User: A tryptophan sits on a strand at the binding site of my target, the ribosomal silencing factor RsfS from Bacteroidota.

Target sequence: MTGNKSEVILTDKLVKAVIEGIQEKKGKNITILDLRCIENSIAEYFVICEGDSNIHVDAVAESVEEVVRKNAGEKPLHVEGRENAEWILLDYLDVVVHVFQSATRHYYNLEDLWADADRADIENLF

Starting minibinder: SALEELREAYRDAKRALEEAERRRTRATVTALQALVKRLIEAAEPLREDPSIAEKVALLKKARRSGRKEEAYRRFLELVREFIEEVEKRLR

Predicted starting complex, target first:
């Protein structure tokens, strides 16, 4: 199953656009959790990344919104946390994007909460 | 220390519960789920307490309550009960 989860995740049009938006503004440590096999999951995918500061986190979230609008034709149903930008959540219903400051990401540790999800990590591209 | 970690996890989970009760959003529910998991982990030293063990077992089954209103309300009730049991051991 080693290559299967990365290939399936990367072919989803919305997930692909989210990753591109994160990378455009140098969002770091992108983790994708495939929740589709978890009974009673609240989404199909979580896309988790981090920025170095509240300004960086905000810029990454704005880039995701822009790229997803352009490349997938979607806008978020709901956006949370923009006021402080410690954790911005972009809700695209089936895909939930989490943009954290690094310390806040460690604190909530969603990867551990959903440790039984299929996981793909995307290497940082500078 | 283990006691300091438990007190911190208790306070964070209690605050997260209050927020989720006040406003149900993806963020408040996700934060609550994450912080309840942290409280369960921090409560590991209490594992031999039958009341704590019972609540942890119930919470592990209910921790990822889905879309259904009844399942969500049950999750919140279990979290409240667990927090109250932990509080008793912190006094």
């Amino acid at each position: 199953m080693t290559g299967n989860k990365s290939e399936v995740i990367l072919t989803d049009k919305l997930v692909k656009a989210v990753i591109e938006g994160i990378q455009e503004k140098k969002g770091k440590n992108i983790t994708i959790l495939d929740l589709r096999c978890i009974e009673n999951s609240i989404a199909e995918y979580f896309v988790i990344c981090e920025g170095d500061s509240n300004i960086h986190v905000d810029a990454v979230a704005e880039s995701v919104e822009e790229v997803v609008r352009k490349n997938a034709g979607e806008k978020p149903l709901h956006v949370e946390g923009r006021e402080n930008a410690e954790w911005i959540l972009l809700d695209y219903l089936d895909v939930v994007v989490h943009v954290f400051q690094s310390a806040t990401r460690h604190y909530y540790n969603l990867e551990d909460l959903w440790a039984d999800a299929d996981r793909a990590d995307i290497e940082n591209l500078f | 220390s283990a006691l300091e970690e438990l007190r911190e996890a208790y306070r964070d989970a209690k605050r997260a519960l209050e927020e989720a009760e006040r406003r149900r959003t993806r963020a408040t529910v996700t934060a609550l789920q994450a912080l309840v998991k942290r409280l369960i982990e921090a409560a590991e030293p209490l594992r031999e307490d039958p009341s704590i063990a019972e609540k942890v077992a119930l919470l592990k089954k209910a921790r990822r309550s889905g879309r259904k209103e009844e399942a969500y309300r049950r999750f919140l009730e279990l979290v409240r009960e667990f927090i109250e049991e932990v509080e008793k051991r912190l006094r």

What surrounds that tryptophan?

Model: Target W87 belongs to a hydrophobic patch with L89, Y107, Y108, L110 and L113, bordered by acidic E80, D91, D112 and D116. The binder's second helix lies across it. All structures and binding outcomes here come from a model, and none is measured.

User: In the binder, T30 packs against target W87 and L110, and R38 against Y107. What do T30M and R38Y do?

Model: They make a far poorer predicted binder, so the starting design remains the current lead. M30 reaches target I42, F46, W87 and H98 but leaves L110, while Y38 only grazes the Y107 region. Either change could be responsible.

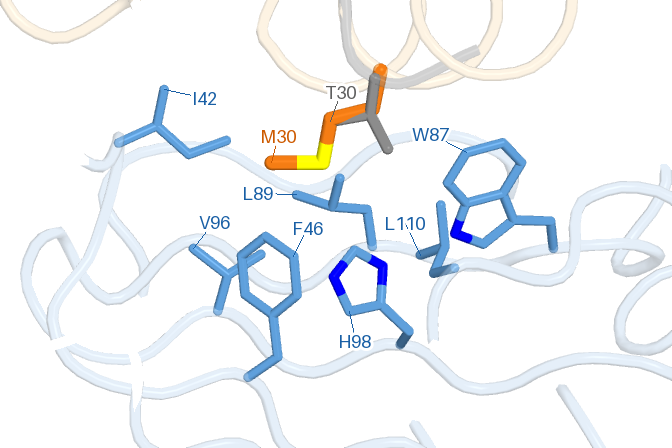
T30M near target W87, H98 and L110, with the old side chain gray, the new one orange and target residues blue. Only one of the repeated predictions is pictured each time, with dashes for its possible hydrogen bonds; a bond that most other predictions lack is treated as absent in the text.

User: Binder K37 salt-bridges to target D112 and rests on L113, while R38 leans on Y107. How about K37H with R38K?

Model: This design ranks better and becomes the current lead. H37 hydrogen-bonds to target D112 while keeping L113, and K38 adds a hydrogen bond to the Y107 backbone. Shorter polar side chains may fit this edge more neatly.

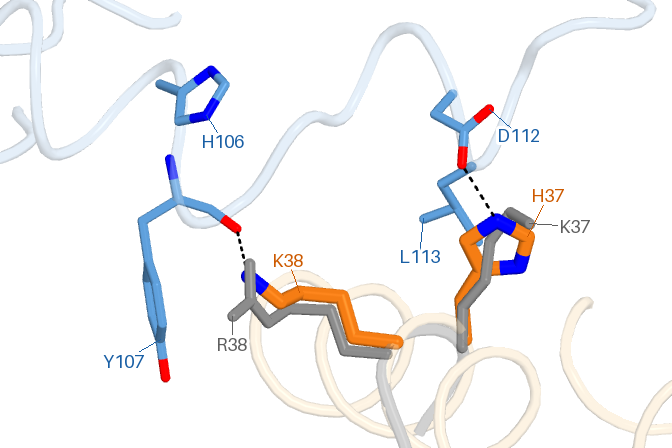
K37H and R38K beside target Y107, D112 and L113.

User: Next is H37A, replacing the histidine on target D112 and L113, plus E77S, where the binder has no steady contact.

Model: The predicted effect is strongly negative, and the current lead stays. A37 loses target D112 and scarcely reaches L113, a plausible cause. S77 still makes no steady contact, but could affect the binder's fold.

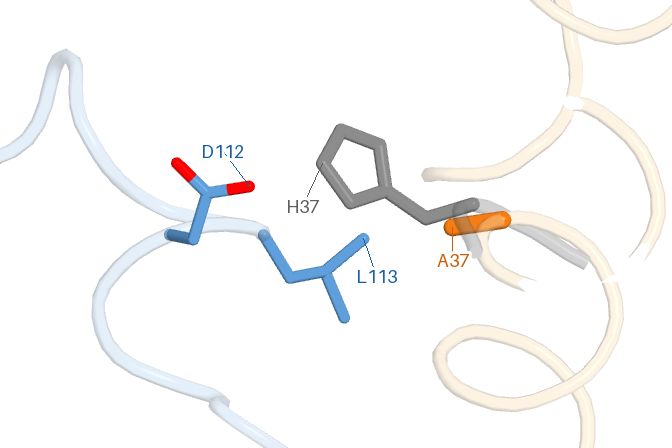
H37A with target D112 and L113.

User: In a binder loop, S65 brushes target N40 and I42, and R67 hydrogen-bonds to the I42 backbone. What about S65D and R67Q?

Model: They are predicted to be harmless, but bring no gain and are not kept. D65 grazes target N40, and Q67 packs on I42 without the hydrogen bond, suggesting that bond is dispensable.

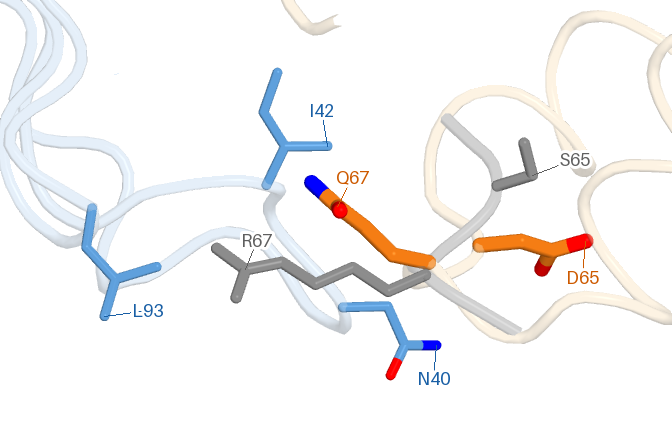
S65D and R67Q near target N40 and I42.

User: Binder R26 lies across target L89 and V96, salt-bridges to D91 and hydrogen-bonds to the I42 backbone. A34 sits against Y108. How do R26N and A34L fare?

Model: The design underperforms badly in silico and is dropped. N26 retains only a hydrogen bond to target D91, lacking arginine's reach and charge. L34 adds contacts with L110 and L113, yet may crowd the helix. Their effects cannot be separated.

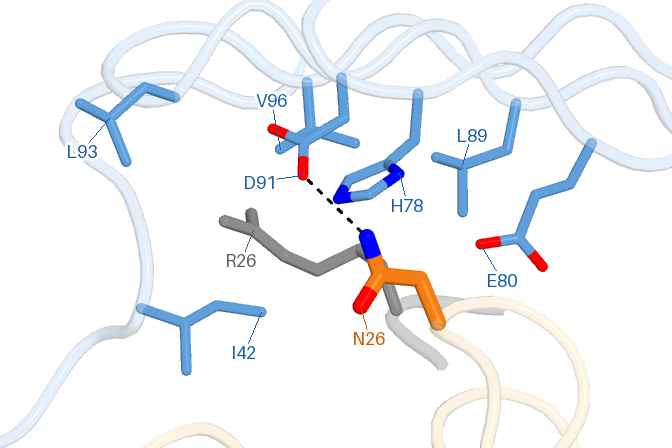
R26N among target I42, L89, D91 and V96.

User: Binder Y10 has no steady target contact, and T30 rests on W87 and L110. What happens with Y10A and T30I?

Model: The ranking is about the same, so neither is adopted. A10 remains off the interface. I30 keeps target W87 and L110 and adds I42, F46 and H98. There seems to be room for a branched hydrophobic side chain, without evident reward.

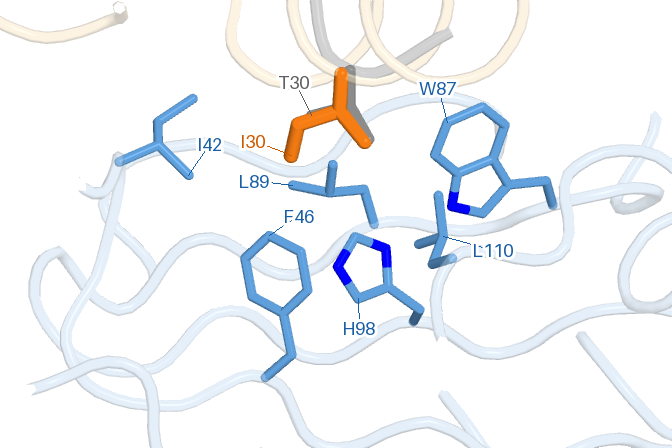
T30I with target I42, F46, W87, H98 and L110.

User: What about A31L and L35I? Binder A31 nestles against target W87 and Y108, and L35 against Y107 and Y108.

Model: This design ranks far worse, leaving the current lead in place. L31 loses target Y108, I35 loses Y107, and binder T25 and R26 lose their hydrogen bonds to E80. Leucine may be too bulky at 31, shifting the helix.

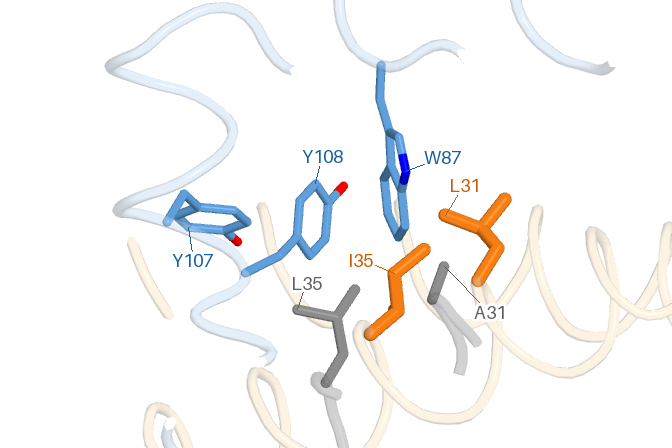
A31L and L35I against target W87, Y107 and Y108.

User: Suppose T30V, at the contact with target W87 and L110, accompanies H37A, at D112 and L113.

Model: The pair is predicted to be harmful and is set aside. V30 preserves threonine's packing, while A37 again loses target D112 and most contact with L113. Both designs containing H37A suffer, making it the likelier cause.

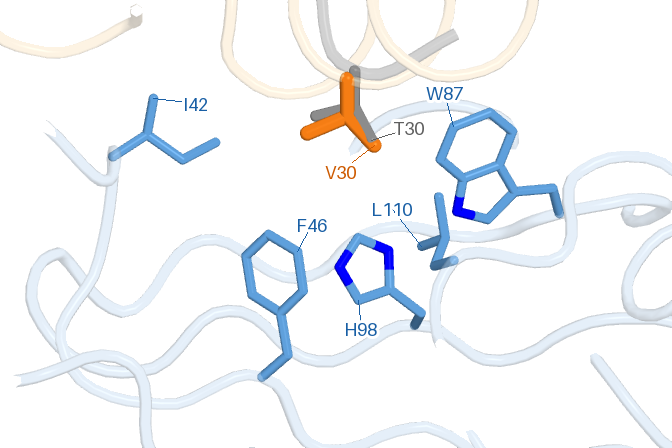
T30V near target W87 and L110.

User: Binder A27 touches target E80 and hydrogen-bonds to it through its own backbone. G66 skims N40. What do A27Q and G66T bring?

Model: A better predicted binder, and both enter the current lead. Q27 keeps target E80, extends over W87 and L89, and hydrogen-bonds to the W87 backbone. T66 has no steady contact, so glutamine's reach is the more visible explanation, though a loop effect remains possible.

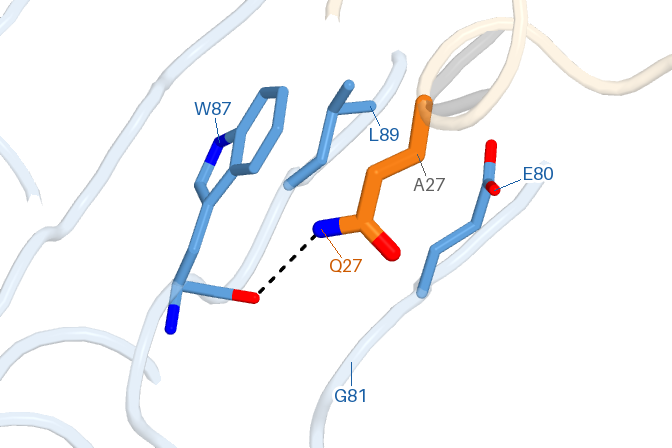
A27Q beside target E80, W87 and L89.

User: Now Q27E, at that contact with target E80, W87 and L89, and K38Y, replacing the lysine bonded to the Y107 backbone?

Model: Their predicted effect is negative, so neither stays. E27 places a negative charge beside target E80 and loses L89 and the W87 hydrogen bond. Y38 makes no steady contact. Repulsion and lost anchoring may both contribute.

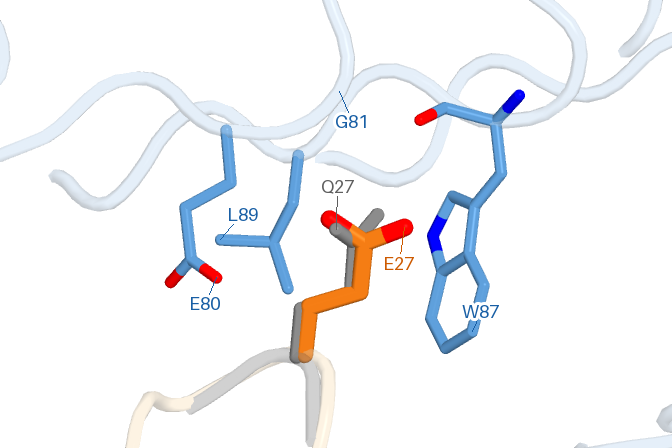
Q27E with target E80, W87 and L89.

User: Binder A34 rests on target Y108, while R64 packs on W114 and pairs with D116. How do A34Y and R64K compare?

Model: They rank much worse and are discarded. K64 preserves arginine's contacts and adds target L113. Y34 packs on Y107 and Y108 and bonds to the Y107 backbone, but binder L35, H37 and K38 each lose a contact. The ring probably displaces its neighbours.

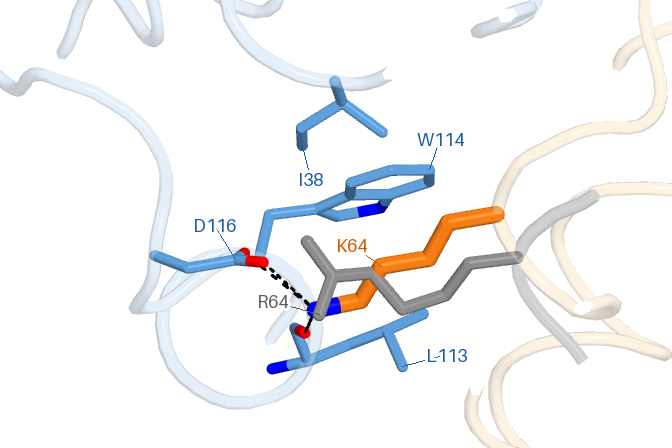
R64K near target L113, W114 and D116.

User: Binder E41 sits near the like-charged target D112, and L3 makes no steady contact. What follows from L3R and E41R?

Model: The predicted effect is neutral, and the current lead is unchanged. R3 stays off the target, while R41 forms a salt bridge with D112. Water may screen charges at this edge, limiting their value.

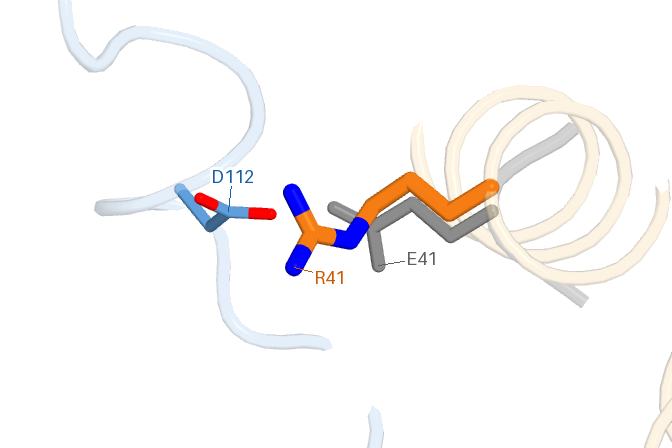
E41R and target D112.

User: Binder D12 hydrogen-bonds to and packs on target Y107, and A34 meets Y108. What about D12E with A34I?

Model: The result is a much poorer predicted binder and is not kept. E12 retains the hydrogen bond. I34 adds target L110, but binder T30 loses L110, A31 loses Y108 and H37 loses its packing on D112. Each enlargement at 34 accompanies a large drop, suggesting tight space, though none is tested alone.

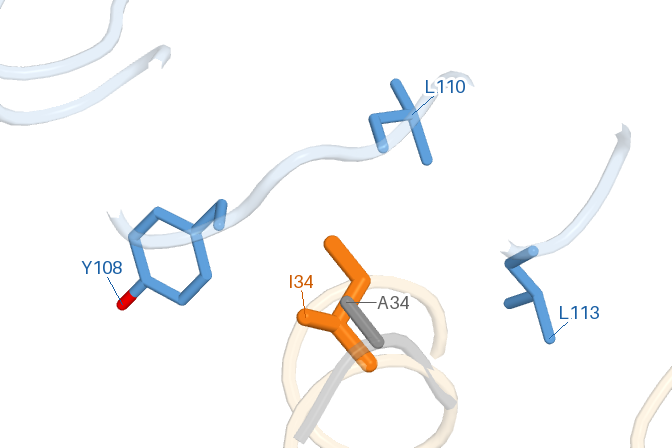
A34I among target Y108, L110 and L113.

User: And D12I, at target Y107, together with A31K, at W87 and Y108?

Model: This design underperforms in silico, so the current lead holds. I12 cannot hydrogen-bond and hardly meets target Y107. K31 still touches W87 and Y108, but brings bulk and charge to an aromatic patch. Either could explain the decline.

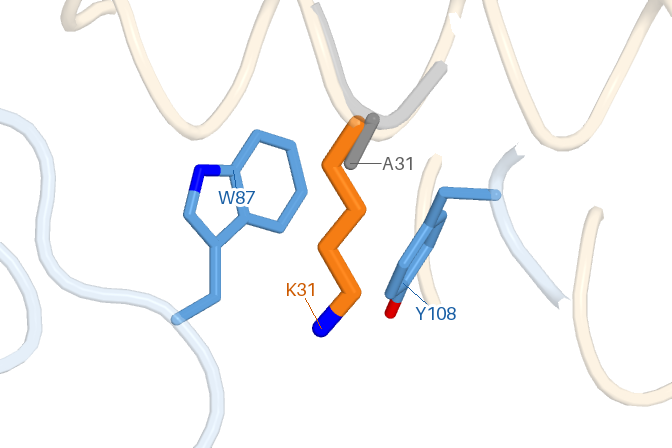
A31K against target W87 and Y108.

User: Binder Q27 spans target E80, W87 and L89, and R63 leans on L113. What do Q27M and R63A do?

Model: They leave the ranking essentially level and are not carried forward. M27 keeps the packing without the hydrogen bond to target W87, hinting that reach matters more than that bond. A63 gives up L113 at no apparent cost.

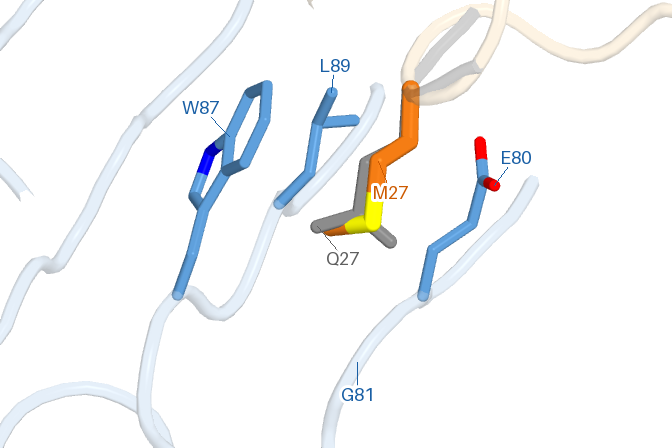
Q27M beside target E80, W87 and L89.

User: Binder L35 contacts target Y107 and Y108, and R63 contacts L113. How about L35I with R63W?

Model: The pair outperforms the current lead in silico and replaces it. I35 holds both target tyrosines here, and W63 covers L113 and W114, although binder H37 lets go of D112. The added aromatic packing plausibly helps. L35I's presence also points toward A31L as the trouble in their earlier pairing.

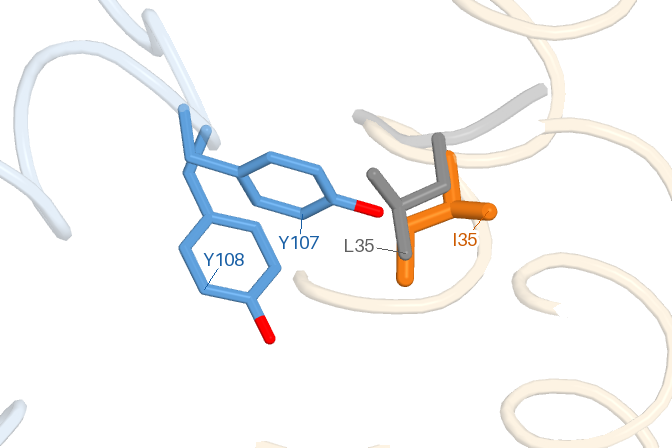
L35I against target Y107 and Y108.

User: Which design is best overall?

Model: That one, carrying A27Q, L35I, K37H, R38K, R63W and G66T. It is a far better predicted binder than the start, with a confidently modelled interface.

Final sequence: SALEELREAYRDAKRALEEAERRRTRQTVTALQAIVHKLIEAAEPLREDPSIAEKVALLKKAWRSTRKEEAYRRFLELVREFIEEVEKRLR

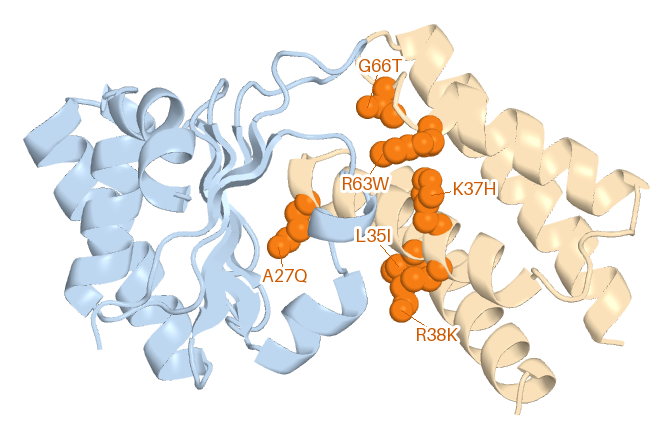
The whole final complex, with the target pale blue, the binder pale orange and side chains that differ from the start as orange spheres.

User: So what does this target want from a binder?

Model: The predictions favor a helix lying close against target W87 and Y108, with alanine at binder positions 31 and 34, threonine or isoleucine at 30, and an aliphatic side chain at 35. At one end, they favor arginine at 26 reaching target D91, and a long, uncharged residue at 27 spanning E80 and W87. At the other, they favor histidine at 37 on target L113, lysine at 38 bonding to the Y107 backbone, and tryptophan at 63 over L113 and W114.

Designs fare worse with bulk at binder 31 or 34, asparagine at 26, glutamate at 27, alanine at 37 or tyrosine at 38. Because changes come in pairs, each preference is an inference, but overall the predictions favor a snug fit at the centre and longer side chains around it.